# Mutating a nanobody against ESAT-6

The target is ESAT-6, a type VII secretion system protein from Actinomycetota.

Target sequence: MSELQKLKGTLESISAASKQTGGSLGQFKSKFTGQMGQVRAAIGGSAQRKDQEVIQSLEAASKQVEAAIRALEQAARTASNYGKSL

Starting nanobody: QVQLVESGGGSVQAGGSLRLSCAASGNTDDLLAMGWFRQGPGKEREGVASISVVVGITYYTDSVKGRFTISQDNAKNTIYLQMNSLKPEDTAMYFCAGEVTPKSVDRLSLDYDYWGRGTQVTVSS

This is the structural model for those sequences.
Amino acid sequence: MSELQKLKGTLESISAASKQTGGSLGQFKSKFTGQMGQVRAAIGGSAQRKDQEVIQSLEAASKQVEAAIRALEQAARTASNYGKSL
Amino acid sequence: QVQLVESGGGSVQAGGSLRLSCAASGNTDDLLAMGWFRQGPGKEREGVASISVVVGITYYTDSVKGRFTISQDNAKNTIYLQMNSLKPEDTAMYFCAGEVTPKSVDRLSLDYDYWGRGTQVTVSS
């Protein structure tokens, strides 16, 4: 197998792994969003600082998961496009 | 360069259904997401639904959840918007958009890179 064919195979594997991981994070984010709704309902608009800090921390984590999904989408496209250009 | 062509618009009575299509052509290998946006009379353009064409995750504005479904056909570089239980407030010009550069975590924001000409949807009482 040529060096070029090895590189193409590696790029295809990276693309596939990135798509799989992105999809798995999407499923996790969906479940996590549901759990956040349950936490908000249990807290009920509490004025307590600790309750608000929990909600804010969960929202921040959710945004970071979405950013990671977007990075994986980009990685999958970049790897796939590079492999096709070889 | 990506070209987006919408179709499927029309007039329907409240409670009816329509299905919009958007075909992407040209340099589609860089597409990360596609989405539907709308602009009603006297209103600003707003996001309706979008889909990551890479991983398939979907996003909806609250007013259409449960009524509208976005989907894709990867083999044809085409997305669809199935619109059920239509209301007069859904009346708008509907635009397809394509994202090649990630600019925001909000997949319903207006900062998409390519836009179609739009297709009119009119829902009468």
């Amino acid at each position: 197998m040529s060096e070029l064919q090895k590189l193409k195979g590696t790029l295809e594997s990276i693309s596939a792994a990135s798509k799989q991981t992105g999809g798995s994070l999407g499923q996790f984010k969906s479940k996590f969003t549901g759990q956040m709704g349950q936490v908000r309902a249990a807290i009920g608009g509490s004025a307590q600082r600790k309750d608000q800090e929990v909600i804010q921390s969960l929202e921040a984590a959710s945004k970071q998961v979405e950013a990671a999904i977007r990075a994986l989408e980009q990685a999958a496209r970049t790897a796939s496009n590079y492999g096709k250009s070889l | 360069q990506v070209q987006l062509v919408e179709s499927g618009g029309g007039s329907v009575q409240a409670g009816g259904s329509l299905r919009l299509s958007c075909a992407a052509s040209g340099n589609t290998d860089d597409l990360l997401a596609m989405g539907w946006f709308r602009q009603g009379p006297g209103k600003e353009r707003e996001g309706v639904a979008s889909i990551s064409v890479v991983v398939g995750i979907t996003y909806y504005t609250d007013s259409v959840k449960g009524r509208f479904t976005i989907s894709q056909d990867n083999a044809k570089n085409t997305i669809y918007l199935q619109m059920n239980s239509l209301k007069p407030e859904d009346t708008a010009m509907y635009f397809c958009a394509g994202e090649v550069t990630p600019k925001s975590v909000d997949r319903l924001s207006l900062d998409y890179d390519y836009w179609g000409r739009g297709t009119q949807v009119t829902v009468s009482s």

All structures and binding effects described here are predicted by computation rather than measured at the bench.

## CDR2 and CDR3 along the target helices

The first trial makes I57R in the nanobody's CDR2 (numbered sequentially along the chain), and the modelled interface deteriorates. Ile57 lies against target Gly26 and Ile69, while arginine keeps only Gly26. Binder Arg107 gains a salt bridge to target Glu66, but neighbouring packing loosens, suggesting that this nonpolar patch suits a hydrocarbon side chain better.

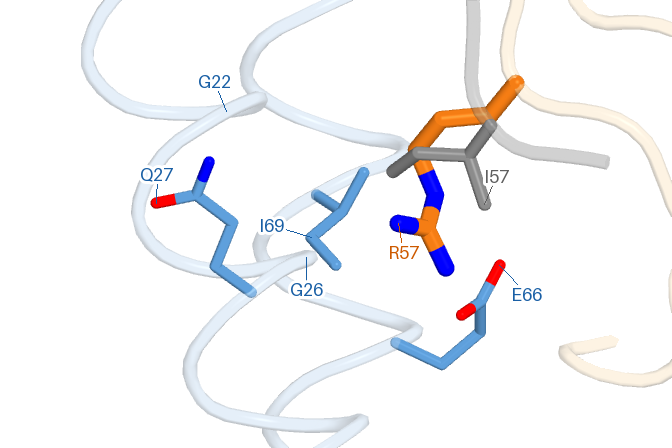
I57R near target Gly26 and Ile69, with the old side chain gray, the new one orange and target residues blue. Each close-up shows one of several predicted models, with close polar atoms joined by dashes; some don't hold up in repeat predictions, and the text doesn't count them.

With V54L and D106Q, the modelled interface deteriorates sharply. Binder Val54 had rested against target Lys19, Glu73 and Arg77, whereas Asp106 only grazed target Arg70. The mutant cannot be placed reliably, so neither mutation can be singled out.

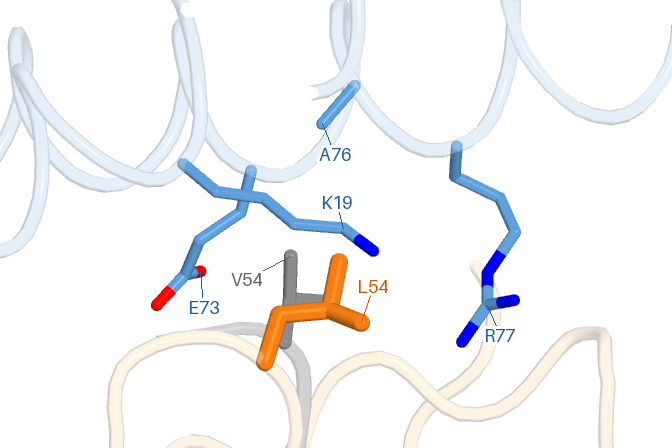
V54L beside target Lys19, Glu73 and Arg77.

R107F causes a large deterioration in the modelled interface. Binder Arg107 forms a salt bridge with target Glu73 and lies against Arg70 despite their shared charge. Phenylalanine gives no dependable binding arrangement, plausibly because its ring cannot replace the charge pairing.

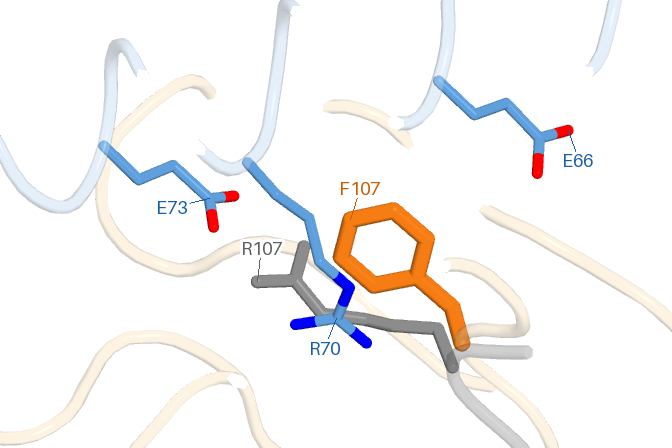
R107F with target Glu66, Arg70 and Glu73.

V105N leaves the modelled interface about the same. Val105's backbone hydrogen bond to target Arg70 gives way to packing between Asn105 and target Ala67, while binder Glu99 picks up Arg70 in a salt bridge. Gains and losses seem to cancel, and the starting sequence remains the best design so far.

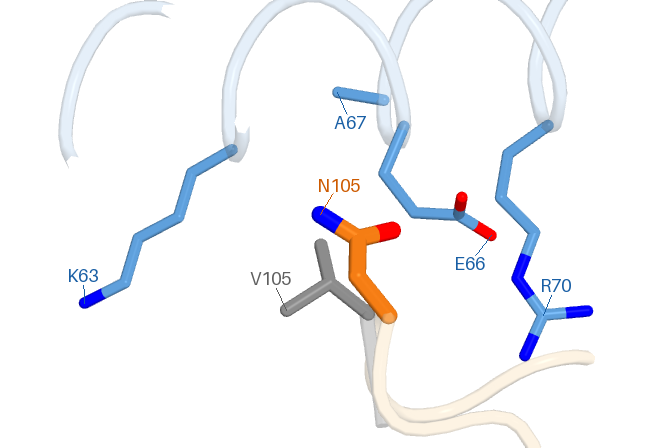
V105N near target Ala67 and Arg70.

Next come I57L and S104E, and the modelled interface improves. Leu57 preserves the nonpolar contacts with target Gly26 and Ile69. Binder position 104 gives up its backbone hydrogen bond to target Arg70, and the glutamate finds no lasting partner. These contacts do not explain the gain. Both mutations carry forward.

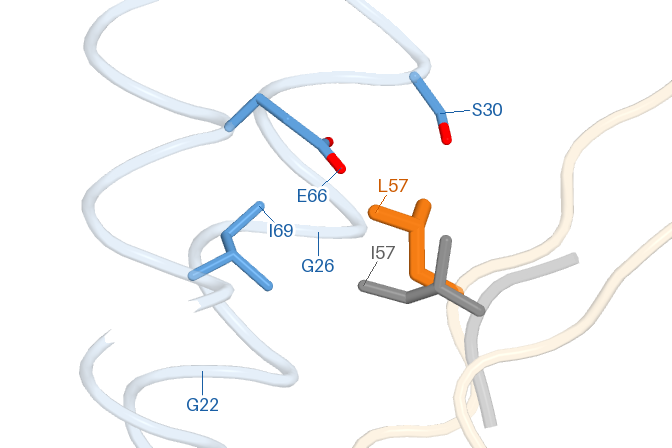
I57L beside target Gly26 and Ile69.

## The loops around target Arg70, Glu73 and Gln74

Combining L32N with P102Q makes the modelled interface deteriorate severely. Leu32 in CDR1 had leaned on target Glu73, and Pro102 in CDR3 on target Gln74. No trustworthy complex emerges. Replacing nonpolar side chains with amides could disturb packing or loop shape at either site.

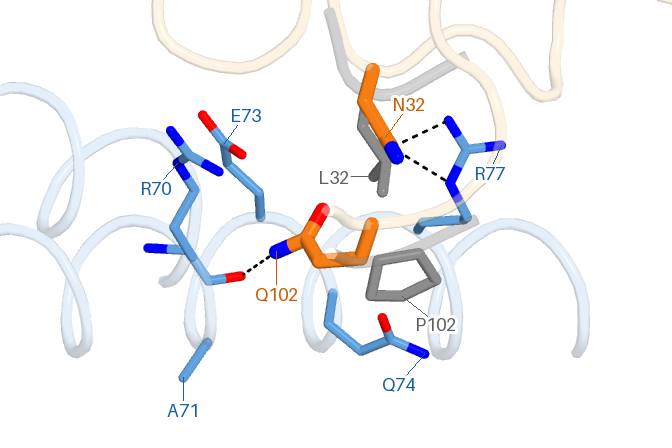
L32N and P102Q around target Glu73, Gln74 and Arg77.

After V54S, the modelled interface deteriorates greatly. Valine's contacts with target Lys19, Glu73 and Arg77 give way to an uncertain placement of the whole nanobody. Those charged residues have hydrocarbon stems, which a small, polar serine probably covers poorly.

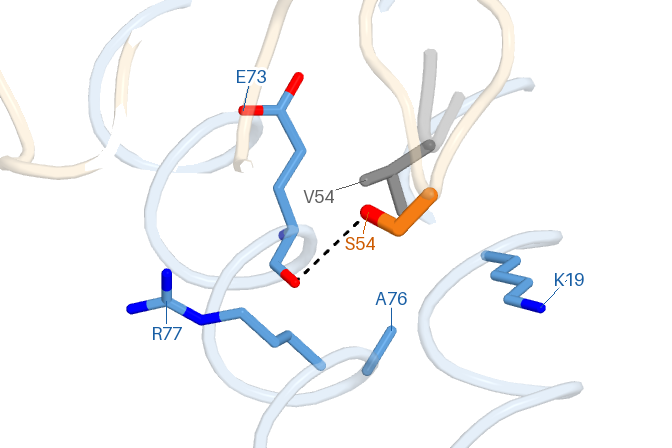
V54S among target Lys19, Glu73 and Arg77.

D29T with R107N also brings a steep deterioration of the modelled interface. Binder Asp29 had paired with target Lys84, and binder Arg107 with target Glu73. Neutral replacements cannot form either salt bridge, a plausible cause, although the new complex is too uncertain to inspect.

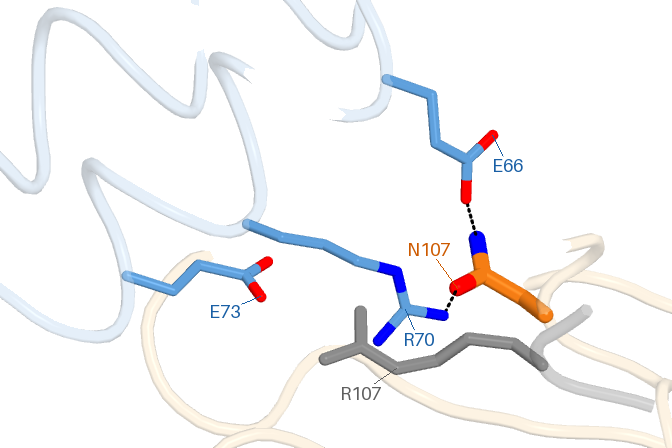
R107N near target Glu66, Arg70 and Glu73.

The modelled interface deteriorates with K103G. Lys103 hydrogen-bonds to target Arg70 through its backbone, but glycine hardly reaches it, and binder Val105 loses its own bond to Arg70. Glycine has the same backbone groups, so extra loop flexibility may be responsible. New contacts elsewhere do not compensate.

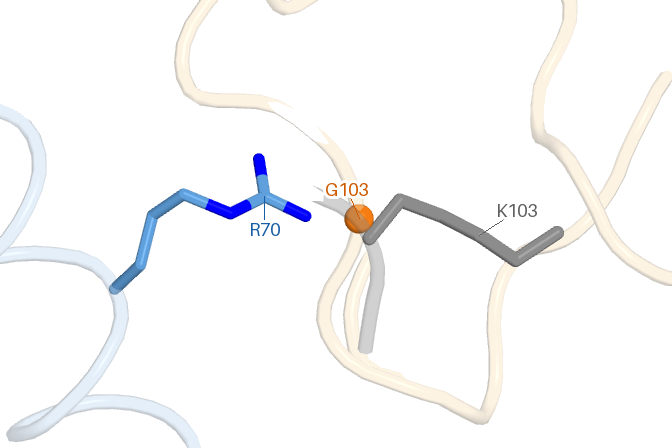
K103G next to target Arg70.

When T28N and P102G are tried together, the modelled interface deteriorates. Binder position 28 only brushes target Arg77 before and after. The clearer change is at 102, where glycine loses proline's packing against target Gln74 and presumably its rigidity, though this trial does not isolate that effect.

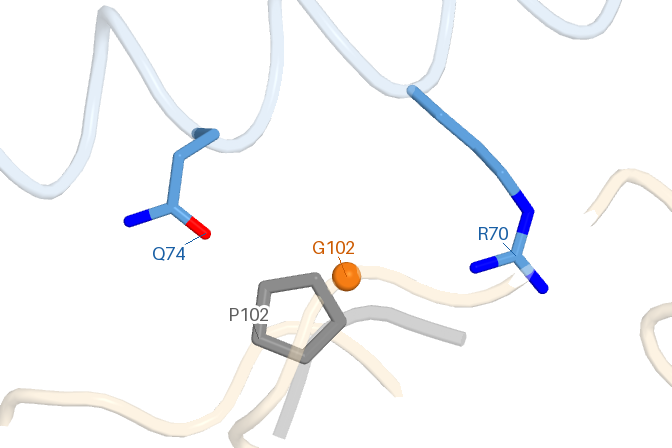
P102G with target Arg70 and Gln74.

## CDR2 between target Lys19 and Glu66

V55A plus Y59W makes the modelled interface deteriorate. Val55 had touched target Gly22 and Glu73, while alanine meets Ile69 instead. Tryptophan loses Tyr59's hydrogen bond and packing with target Glu66. The nanobody also shifts, breaking the salt bridge from its Asp29 to target Lys84, so the disturbance extends well beyond CDR2.

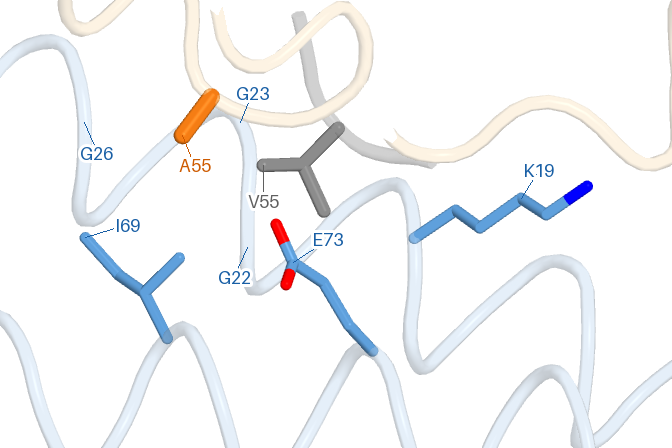
V55A near target Gly22, Ile69 and Glu73.

With V54W, the modelled interface improves. Tryptophan keeps target Lys19 and Arg77, lets go of Glu73 and reaches Ala76 and Ser80, while CDR1 rearranges its hydrogen bonds. The broad, flat ring likely covers this stretch of helical surface more fully than valine can. V54W joins the best design so far.

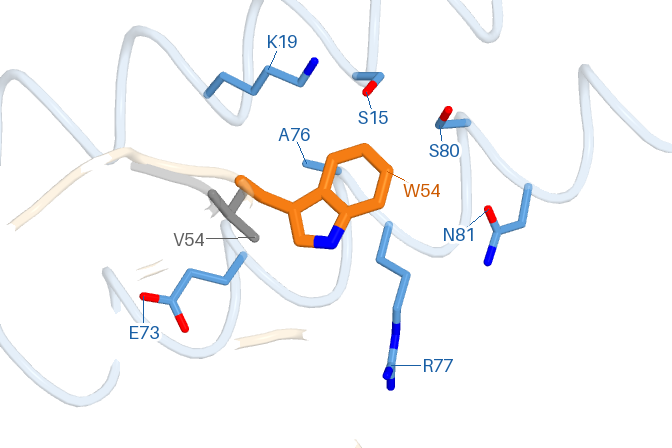
V54W among target Lys19, Ala76, Arg77 and Ser80.

Adding S52G and V105T improves the modelled interface again. Gly52 gives up serine's hydrogen bond to target Glu73, and Thr105 retains the backbone bond to target Arg70. Binder Trp54 now meets target Glu73 and Val55 meets target Ile69, although Leu57 leaves target Gly26. Glycine may give CDR2 room to settle, but the credit cannot be divided. Both mutations are kept.

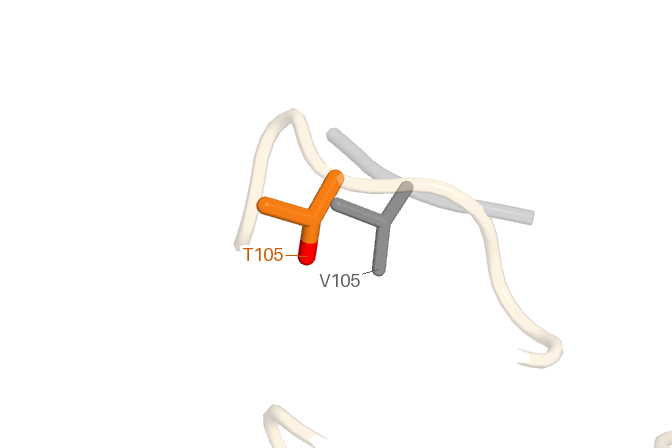
V105T, with no target residue close enough to be drawn.

W54L makes the modelled interface deteriorate drastically. Leucine holds on to target Glu73 and Arg77 but loses Lys19, Ala76 and Ser80. Hydrophobicity alone therefore seems insufficient here, and the ring's reach and shape probably matter.

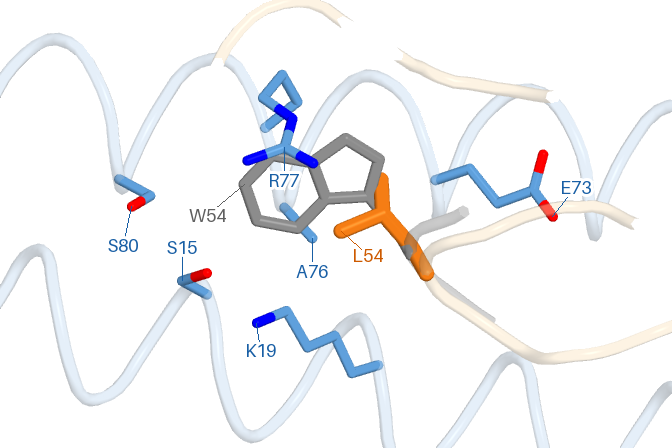
W54L with target Lys19, Glu73, Ala76, Arg77 and Ser80.

## The charged face from target Glu66 to Lys84

Under D29I and G52A, the modelled interface deteriorates heavily. Ile29 sits against target Asn81 and Lys84, but without the backbone hydrogen bond and salt bridge that Asp29 made. Ala52, like glycine, scarcely contacts target Glu73, yet nearby packing changes and binder Tyr59 loses its hydrogen bond to target Glu66. Lost charge, added bulk or both could be responsible.

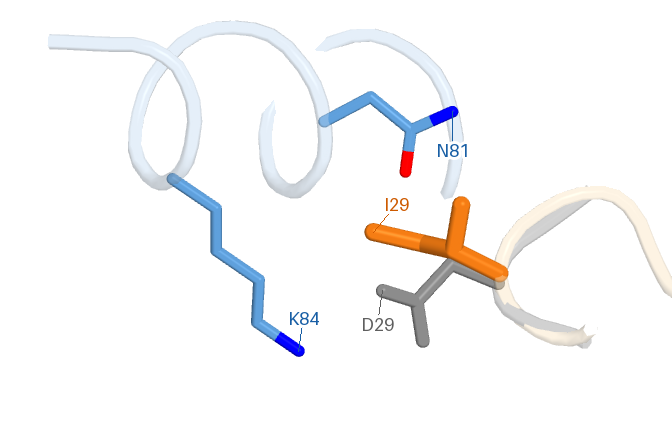
D29I beside target Asn81 and Lys84.

Y59N together with R107K leads the modelled interface to deteriorate. Asn59 loses tyrosine's hold on target Glu66 and merely skims target Lys29. Lys107 stays against the like-charged target Arg70 but lacks the salt bridge to Glu73. In this combination, at least, keeping the positive charge does not preserve arginine's pairing.

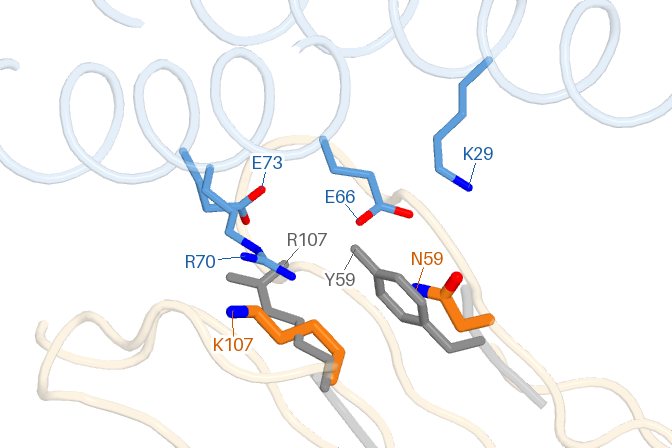
Y59N and R107K with target Lys29, Glu66, Arg70 and Glu73.

The modelled interface deteriorates sharply with G52Y. Where glycine made little contact, tyrosine hydrogen-bonds to target Glu66 and presses against Ile69, Arg70 and Glu73. However, binder Trp54, Val55 and Arg107 lose their packing with target Lys19, Ile69 and Arg70, respectively. The ring appears to make its contacts by displacing more useful ones.

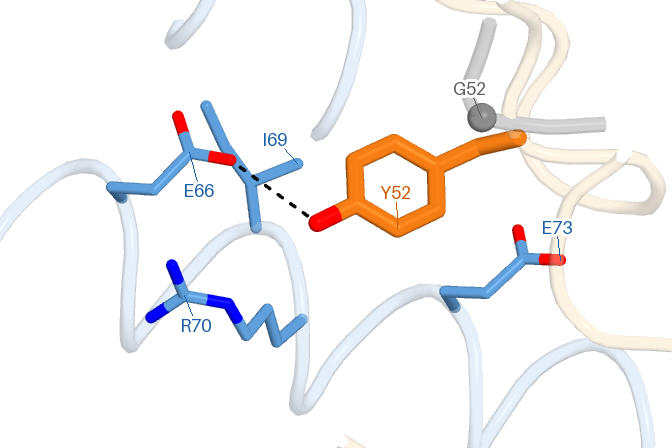
G52Y among target Glu66, Ile69, Arg70 and Glu73.

Pairing D29T with L32D produces a large deterioration in the modelled interface. Thr29 loses the bonds to target Asn81 and Lys84. Asp32 trades leucine's packing against target Gln74 and Arg77 for a probably repulsive position near Glu73. CDR3 also loses contacts with target Gln74 and Arg70.

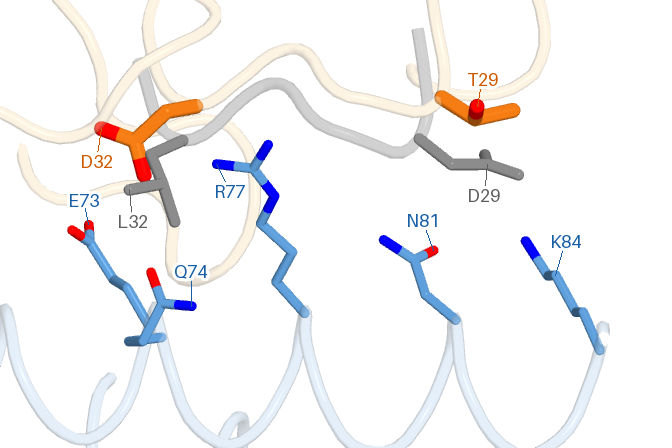
D29T and L32D near target Glu73, Arg77, Asn81 and Lys84.

## The whole interface

The best design overall carries S52G, V54W, I57L, S104E and V105T, and its modelled interface improves greatly on that of the starting nanobody.

Final sequence: QVQLVESGGGSVQAGGSLRLSCAASGNTDDLLAMGWFRQGPGKEREGVASIGVWVGLTYYTDSVKGRFTISQDNAKNTIYLQMNSLKPEDTAMYFCAGEVTPKETDRLSLDYDYWGRGTQVTVSS

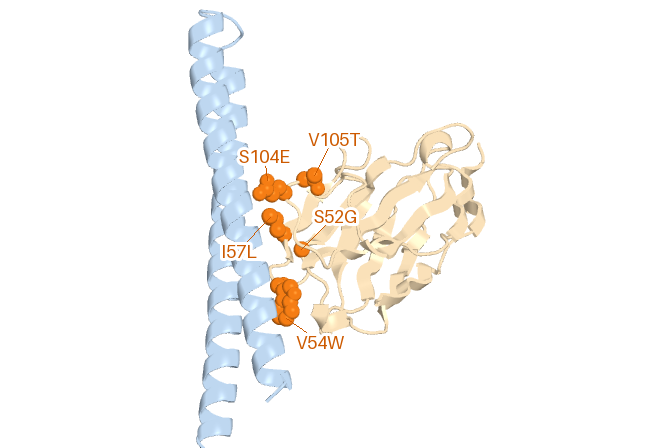
The final complex, with the target pale blue, the binder pale orange and the side chains that differ from the start as orange spheres.

The predictions favor a binder with nonpolar packing in CDR2 and matched charges on either side. Tryptophan at binder position 54, spanning target Lys19 and the helix from Glu73 to Ser80, is the only gain traced to a single mutation. Beside it, they favor aliphatic residues at 55 and 57 against target Ile69, a very small residue at 52, and Tyr59 to hydrogen-bond with target Glu66.

The favored charges are binder Asp29 opposite target Lys84 and binder Arg107 opposite target Glu73. Binder Leu32 and Pro102 pack around target Gln74, while the CDR3 backbone at 103 and 105 holds target Arg70. Support for positions 29, 32, 55, 59 and 102 comes only from paired mutations, so it is less certain.

The predictions argue against serine or leucine at 54, a bulky ring at 52, arginine at 57, an acid at 32, glycine at 102 or 103, and replacements that give up either salt bridge.